# Designing a nanobody against a DUF86 domain-containing protein

How does a binder cover greasy side chains without stranding the charges beside them? This largely helical site on a DUF86 domain-containing protein from Bacteroidales mixes hydrophobic residues, which favor burial, with charged ones, which need polar partners when they lose water.

Target sequence: MRETAKDKGRLQHILSSIERVQEFTKGMSKEELVNDTLHLHATVYNVQIVGEAVYKLTKEFKESHTETPWRMIEKMRHILVHDYYQINLDILWIVINEDLPVLEEQIKKYISDFKE

Starting nanobody: QVQLVESGGGLVQAGGSLRLSCAASGRTSSAYYMGWFRQAQGKEREFVATINLKSGSTYYTNSVKGRFTISRDDATNTVYLQMNSLKPEDTAIYYCAALKTRGFLRFLDAEAYNYWGQGTQVTVSS

Backbone model:
């Protein structure tokens, strides 16, 4: 299988992880999320999966889809969790509410452009 | 084209306060963020603070959190940086910048910003 043919599966994985973040945080305020360790850790885990799956996308795919800020998404893992595995809650909240919805729309479009 | 003009810099004693202003002019801005960066002599330009112009959300670098406040006045298309409890290490040229694109923490990346002011010097003496 060509490496670029695997990118559709990687995009589907990104989409699934975004959908889990949305499900886990549905109806929660920032304070509620911060005080709910189970939902907080599950949310961070899926946000980290988004970054990891983006890292694994082929260079060819990323260079042909420059509307999406792939480099920043990859860096998100290090910005979100730093020093002794501490979570940056302000960054997490911004990502959940401002960034992931935009990425979700982009990923759905990219998936739909693939031919079976 | 957007033009950004900073004002309010100067010399201040440690513990003092300054208020920086950044007036945006030109073609109606579709900017999502306006923010402040600073550059001390011999160092790289670093992120200080930002405000999301659509939501009003703010974010600050750790070293200024609790001391600096970013705000906006939509009527005058001006963003402010209130700097309290200033320290000698806050000495730098402060730049206002505008970011037209949203998404994935681009507001932290100086290279993503589309428009920059010329900078205003802030000097904090001990």
């Amino acid at each position: 299988m060509r490496e670029t043919a695997k990118d559709k599966g990687r995009l589907q994985h990104i989409l699934s992880s975004i959908e889990r973040v949305q499900e886990f945080t549905k109806g929660m305020s920032k304070e509620e999320l911060v005080n709910d360790t189970l939902h907080l850790h599950a949310t961070v885990y899926n946000v980290q999966i988004v970054g990891e799956a983006v890292y694994k996308l082929t260079k060819e795919f990323k260079e042909s889809h420059t509307e999406t800020p792939w480099r920043m998404i990859e860096k998100m893992r290090h910005i979100l969790v730093h020093d002794y595995y501490q979570i940056n809650l302000d960054i997490l909240w911004i990502v959940i509410n401002e960034d992931l919805p935009v990425l979700e729309e982009q990923i759905k479009k990219y998936i739909s452009d693939f031919k079976e | 084209q957007v033009q950004l003009v900073e004002s309010g810099g100067g010399l201040v004693q440690a513990g003092g306060s300054l208020r920086l202003s950044c007036a945006a002019s030109g073609r109606t801005s579709s900017a999502y963020y306006m923010g402040w960066f600073r550059q001390a002599q011999g160092k790289e330009r670093e992120f200080v603070a930002t405000i999301n112009l659509k939501s009003g959300s703010t974010y600050y670098t750790n070293s200024v959190k609790g001391r600096f406040t970013i705000s906006r006045d939509d009527a005058t298309n001006t963003v402010y940086l209130q700097m309290n409890s200033l320290k000698p290490e806050d000495t730098a040229i402060y730049y206002c910048a505008a970011l037209k694109t949203r998404g994935f923490l681009r507001f932290l990346d100086a290279e993503a910003y589309n428009y920059w002011g010329q900078g205003t010097q802030v000097t904090v003496s001990s």

Every structure and outcome here is computed, and none is measured. Numbering runs sequentially along each chain, without an antibody scheme. Target residues are labelled as such; all others are the binder's. Each design edits the parent, the best design so far.

At the start, F104 and L105 in CDR3 lie among hydrophobic target side chains, with their backbones hydrogen-bonded to target D99. Y33 in CDR1 and N52 and S57 in CDR2 hydrogen-bond to target E98.

## G103L + F104H + L108F

Carrying G103L + F104H + L108F, the binder is predicted to attach far less firmly. In the parent, F104 rests against target I73, M76 and V95, and L108 against target I79. Histidine adds polarity and the other CDR3 edits add bulk, but no reliable pose emerges to show which matters.

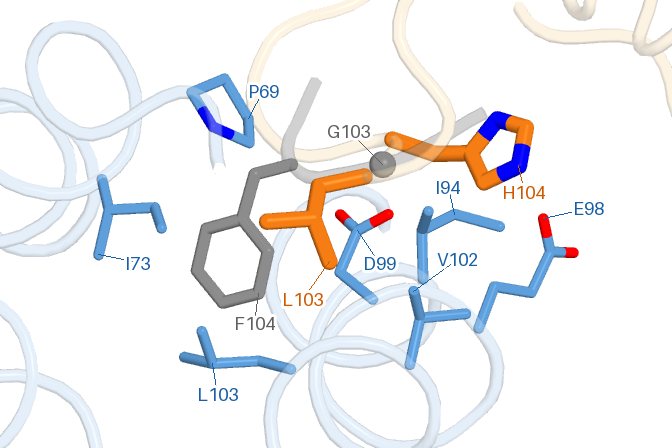
F104H and G103L near target P69, I73 and D99, with old side chains gray, new ones orange and target residues blue. The close-ups each come from a single predicted structure, whose polar contacts are dashed; some don't hold up in repeat predictions, and the text doesn't count them.

## F104Y + L105F

Next is F104Y + L105F, which gives a far looser predicted binder. The parent's L105 fits against target I79, I91 and V95. The variant cannot be placed with confidence; either larger side chain might crowd the hydrophobic patch.

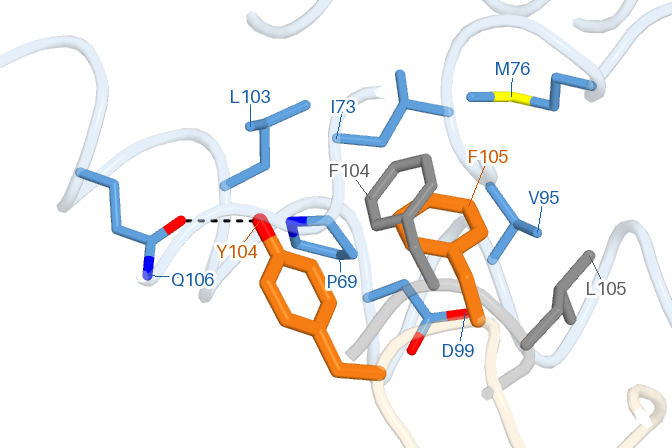
F104Y and L105F near target I73, M76 and V95.

## R102Q + F104D + L105F

R102Q + F104D + L105F leaves the modelled hold far looser. R102, in CDR3, originally touches target V102. The new contacts are uncertain, but burying aspartate where phenylalanine sat would probably be costly.

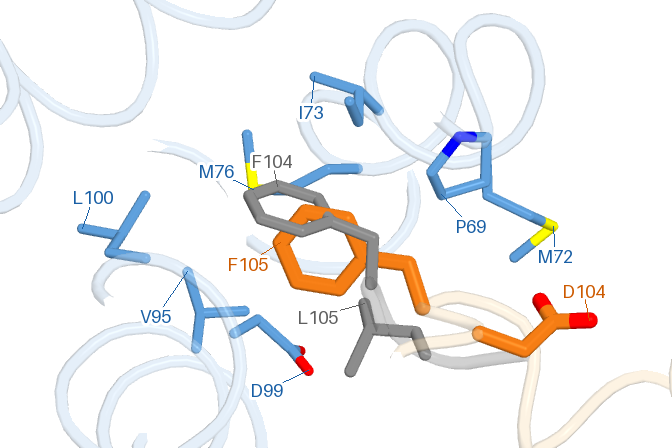
L105F and F104D, laid onto the earlier pose, near target I73, M76 and D99.

## Y59H + F107Y + D109E

Y59H + F107Y + D109E seems strongly unfavorable to predicted binding. In the parent, Y59 in CDR2 and F107 in CDR3 both meet target I94, while D109 grazes target M72. More polar rings may suit isoleucine poorly, though no dependable pose supports this.

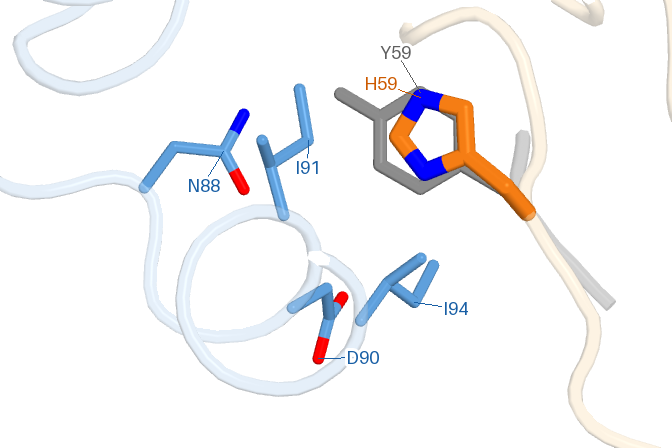
Y59H near target N88, D90, I91 and I94.

## N52S + Y59T + L108W

Where N52S + Y59T + L108W is made, predicted affinity is roughly preserved. S52 and T59 lose hydrogen bonds to target E98 and N88, respectively. W108 keeps target I79 and adds target M72 and I91, while Y60 and N62 pick up target N88. Gains plausibly offset losses, and the parent stays.

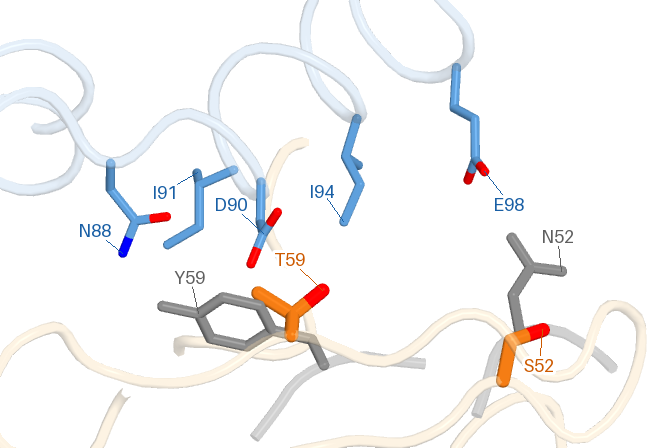
Y59T and N52S near target N88, I94 and E98.

## N52R + Y59E + R106K

Given N52R + Y59E + R106K, the binder is expected to bind far worse. Each replaced residue makes a hydrogen bond in the parent, R106 in CDR3 to the backbone of target E67. The pose is unresolved, but E59 might repel target D90.

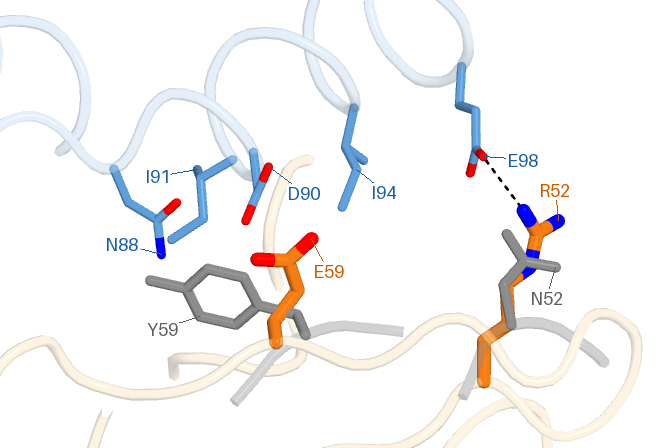
Y59E and N52R near target D90 and E98.

## Y33V + R102H + F104K

Carrying Y33V + R102H + F104K, the binder is predicted to attach far less firmly, with no settled pose. Valine cannot reproduce tyrosine's hydrogen bond to target E98, and lysine brings charge to a hydrophobic position. Either could contribute.

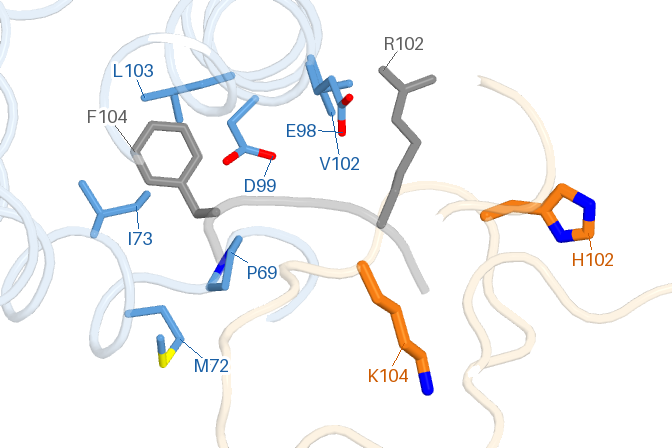
F104K and R102H, laid onto the earlier pose, near target I73, D99 and V102.

## Y59R + F104L

The edits are Y59R + F104L, and the modelled binder is far looser. Both remove aromatic rings that rest on target isoleucines. Greasiness alone may not suffice at 104, but the uncertain pose and accompanying arginine leave that open.

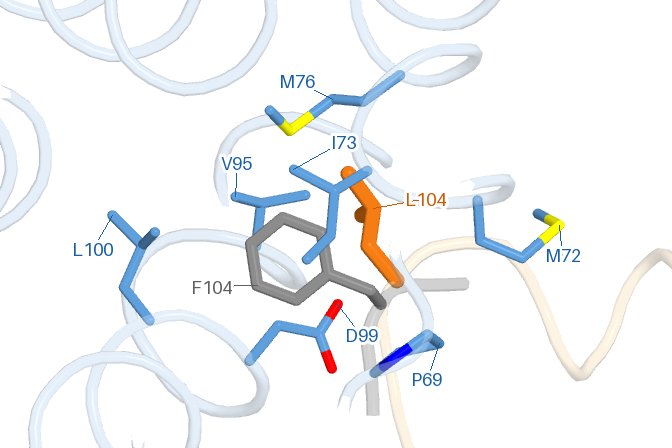
F104L, laid onto the earlier pose, near target I73, M76 and V95.

## S55N + R106S + D109E

S55N + R106S + D109E leaves the predicted hold tighter, and this design becomes the parent. E109, a methylene longer than aspartate, lies against target M72 and forms a salt bridge with target K75. S106 gives up target E67 and P69, while position 55 in CDR2 still only brushes target E98. R102 gains salt bridges to target E98 and D99. The new charge pairs may outweigh the lost contacts.

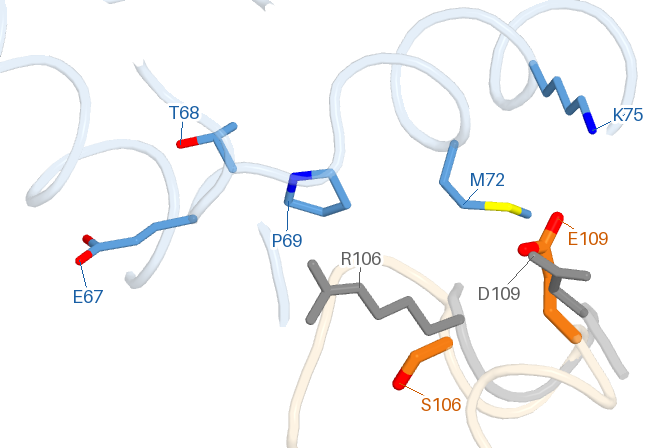
D109E and R106S near target E67, P69, M72 and K75.

## F104Y + F107R + L108M

F104Y + F107R + L108M appears strongly unfavorable to computed binding. All three CDR3 positions make hydrophobic contacts in the parent. Arginine may be a poor neighbor for target I94, although the variant's placement is unreliable.

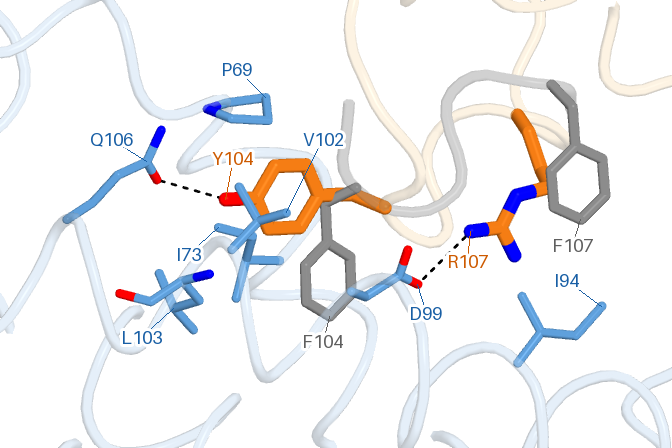
F104Y and F107R near target I73, I94 and D99.

## N55D + R102P + F104Y

With N55D + R102P + F104Y, predicted affinity slips. Y104 hydrogen-bonds to target D99, but D55 has no lasting contact and proline removes the salt bridges of R102. Y33 and N52 also release target E98, so lost polar contacts may explain the decline.

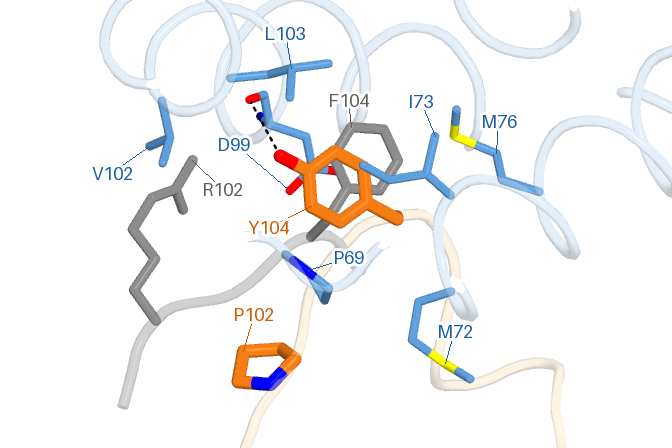
F104Y and R102P near target M76, D99 and V102.

## F107A + A112R

Given F107A + A112R, the binder is expected to bind better, and both edits carry forward. Position 112 in CDR3, previously without a steady partner, now hydrogen-bonds to the backbone of target T66, E67 and T68 and leans on target P69. Arginine's donors likely suit this loop's carbonyls.

A107 lets go of target I94, and the pose shifts. F104 now lies against target I91 and I94, so earlier lessons about that position may no longer apply.

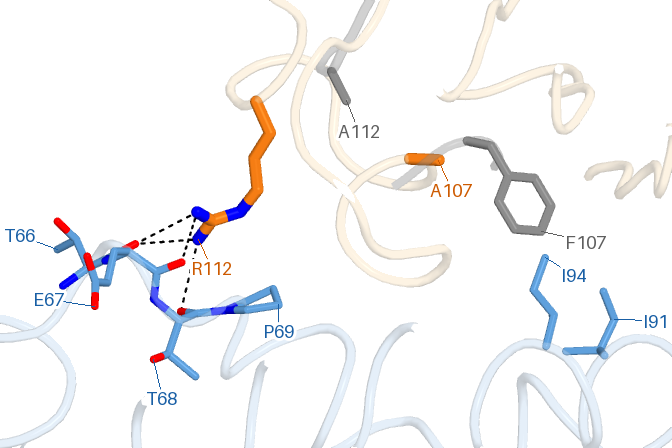
A112R and F107A near target T66, E67, T68 and I94.

## R102H + R112L

Carrying R102H + R112L, the binder is predicted to attach far less firmly. Both parent arginines bond to target backbone, R102 at target N97. No trustworthy pose results, but histidine is shorter and leucine's side chain cannot donate hydrogen bonds.

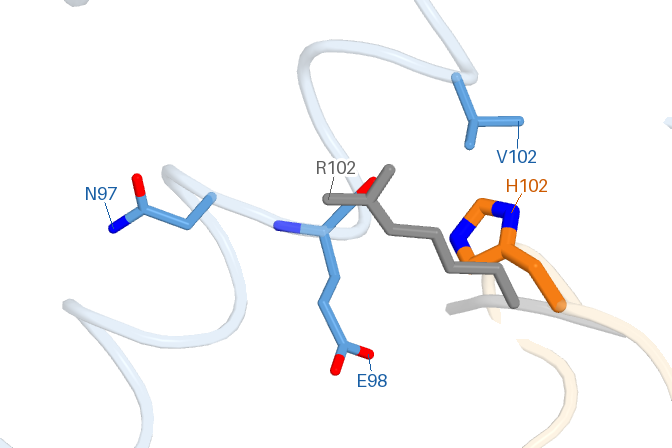
R102H, laid onto the earlier pose, near target N97, E98 and V102.

## N55D + F104Y

Now N55D + F104Y is evaluated, giving a tighter predicted binder and a new parent. Position 55 skims target I94 before and after. Y104 keeps target I91 and I94, its backbone and that of G103 gain hydrogen bonds to target E98, and Y59 regains target I94. Tyrosine, earlier part of losing designs, may fit the shifted pose better, although its hydroxyl has no evident partner.

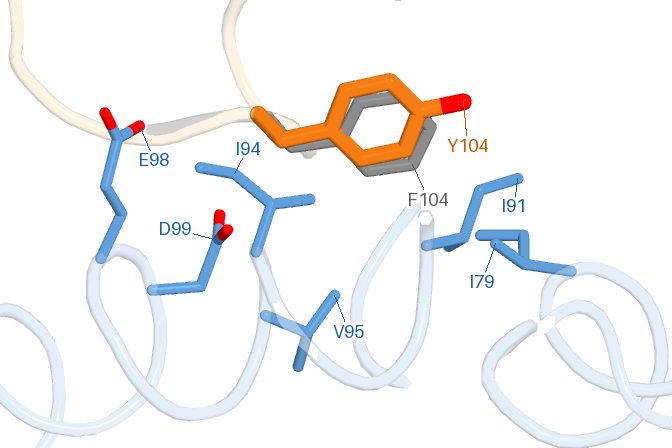
F104Y near target I91, I94, E98 and D99.

## Y104F + E109D

Y104F + E109D leaves the modelled hold looser. Both positions keep their contacts, including the salt bridge from 109 to target R71, so these do not explain the drop. Elsewhere, N52 and R102 lose hydrogen bonds to target E98 and N97, suggesting an indirect effect.

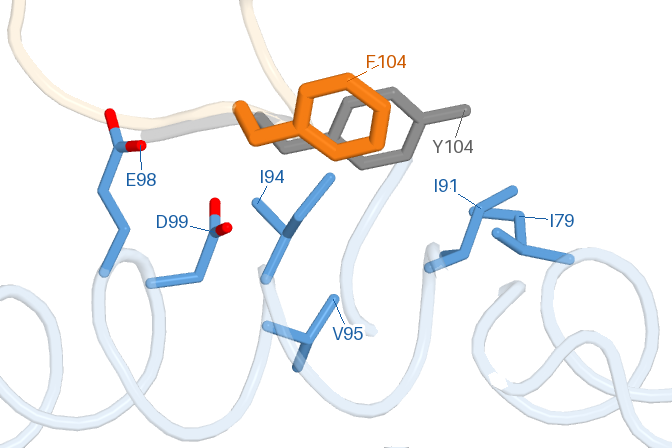
Y104F near target I91, I94, E98 and D99.

## E109D + R112A

E109D + R112A seems strongly unfavorable to predicted binding. Alanine abandons the loop at target T66 to P69, D109 loses the salt bridge to target R71, and the pose shifts. D109 keeps that bridge in the previous design, which suggests R112 helps hold the arrangement together.

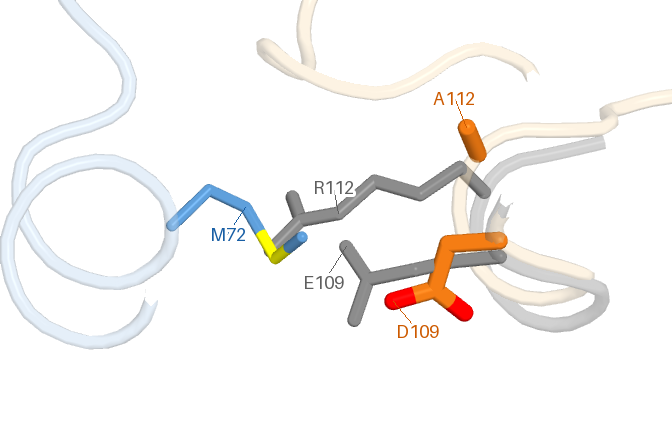
R112A and E109D, with the old binder laid onto the new pose and target M72 drawn.

## R102H + E109L + R112Y

Where R102H + E109L + R112Y is made, predicted affinity falls steeply. L109 touches target R71 and M72 without a salt bridge, H102 loses the bond to target N97, and Y112 bonds to target T66 and T68 but no longer to target E67. Packing apparently cannot replace these polar interactions.

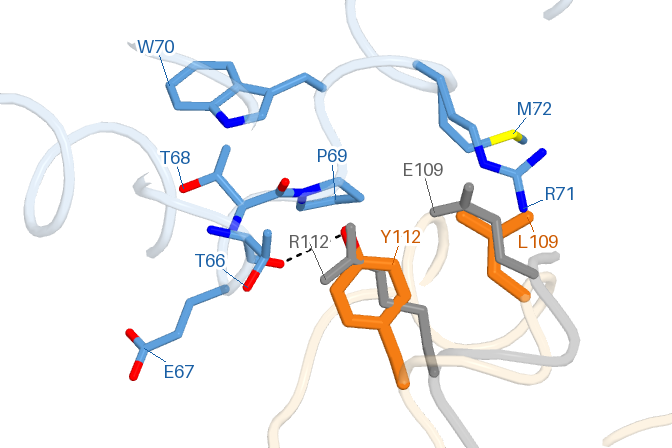
R112Y and E109L near target T66, E67, T68 and R71.

## S55D + F104Y + R106S + F107A + D109E + A112R

The best design comes from the N55D + F104Y step and accumulates these edits. It is predicted to bind far better than the start, with a confidently modelled interface.

Final sequence: QVQLVESGGGLVQAGGSLRLSCAASGRTSSAYYMGWFRQAQGKEREFVATINLKDGSTYYTNSVKGRFTISRDDATNTVYLQMNSLKPEDTAIYYCAALKTRGYLSALEAERYNYWGQGTQVTVSS

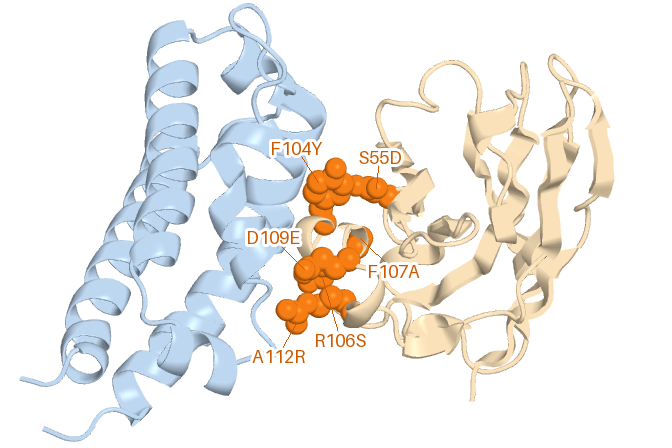
The final complex, target pale blue and binder pale orange, with side chains that differ from the start as orange spheres.

## What this target wants

The predictions favor a hydrophobic center in CDR3: an aromatic ring at 104, preferably tyrosine in the final pose, against target I91 and I94, and leucine at 105 against target M72, I73, I79 and V95. Target E98 takes hydrogen bonds from Y33 and N52, and the backbone of 103 to 105 engages target E98 and D99.

Around that center, they favor long charged side chains: arginine at 102 and 112 for target backbone, and glutamate at 109 for target R71. Small residues suffice at 106 and 107.

Designs that put charge at 104, enlarge 105 or replace R102, E109 or R112 are predicted to bind worse. Because edits always come in groups, each preference remains an inference.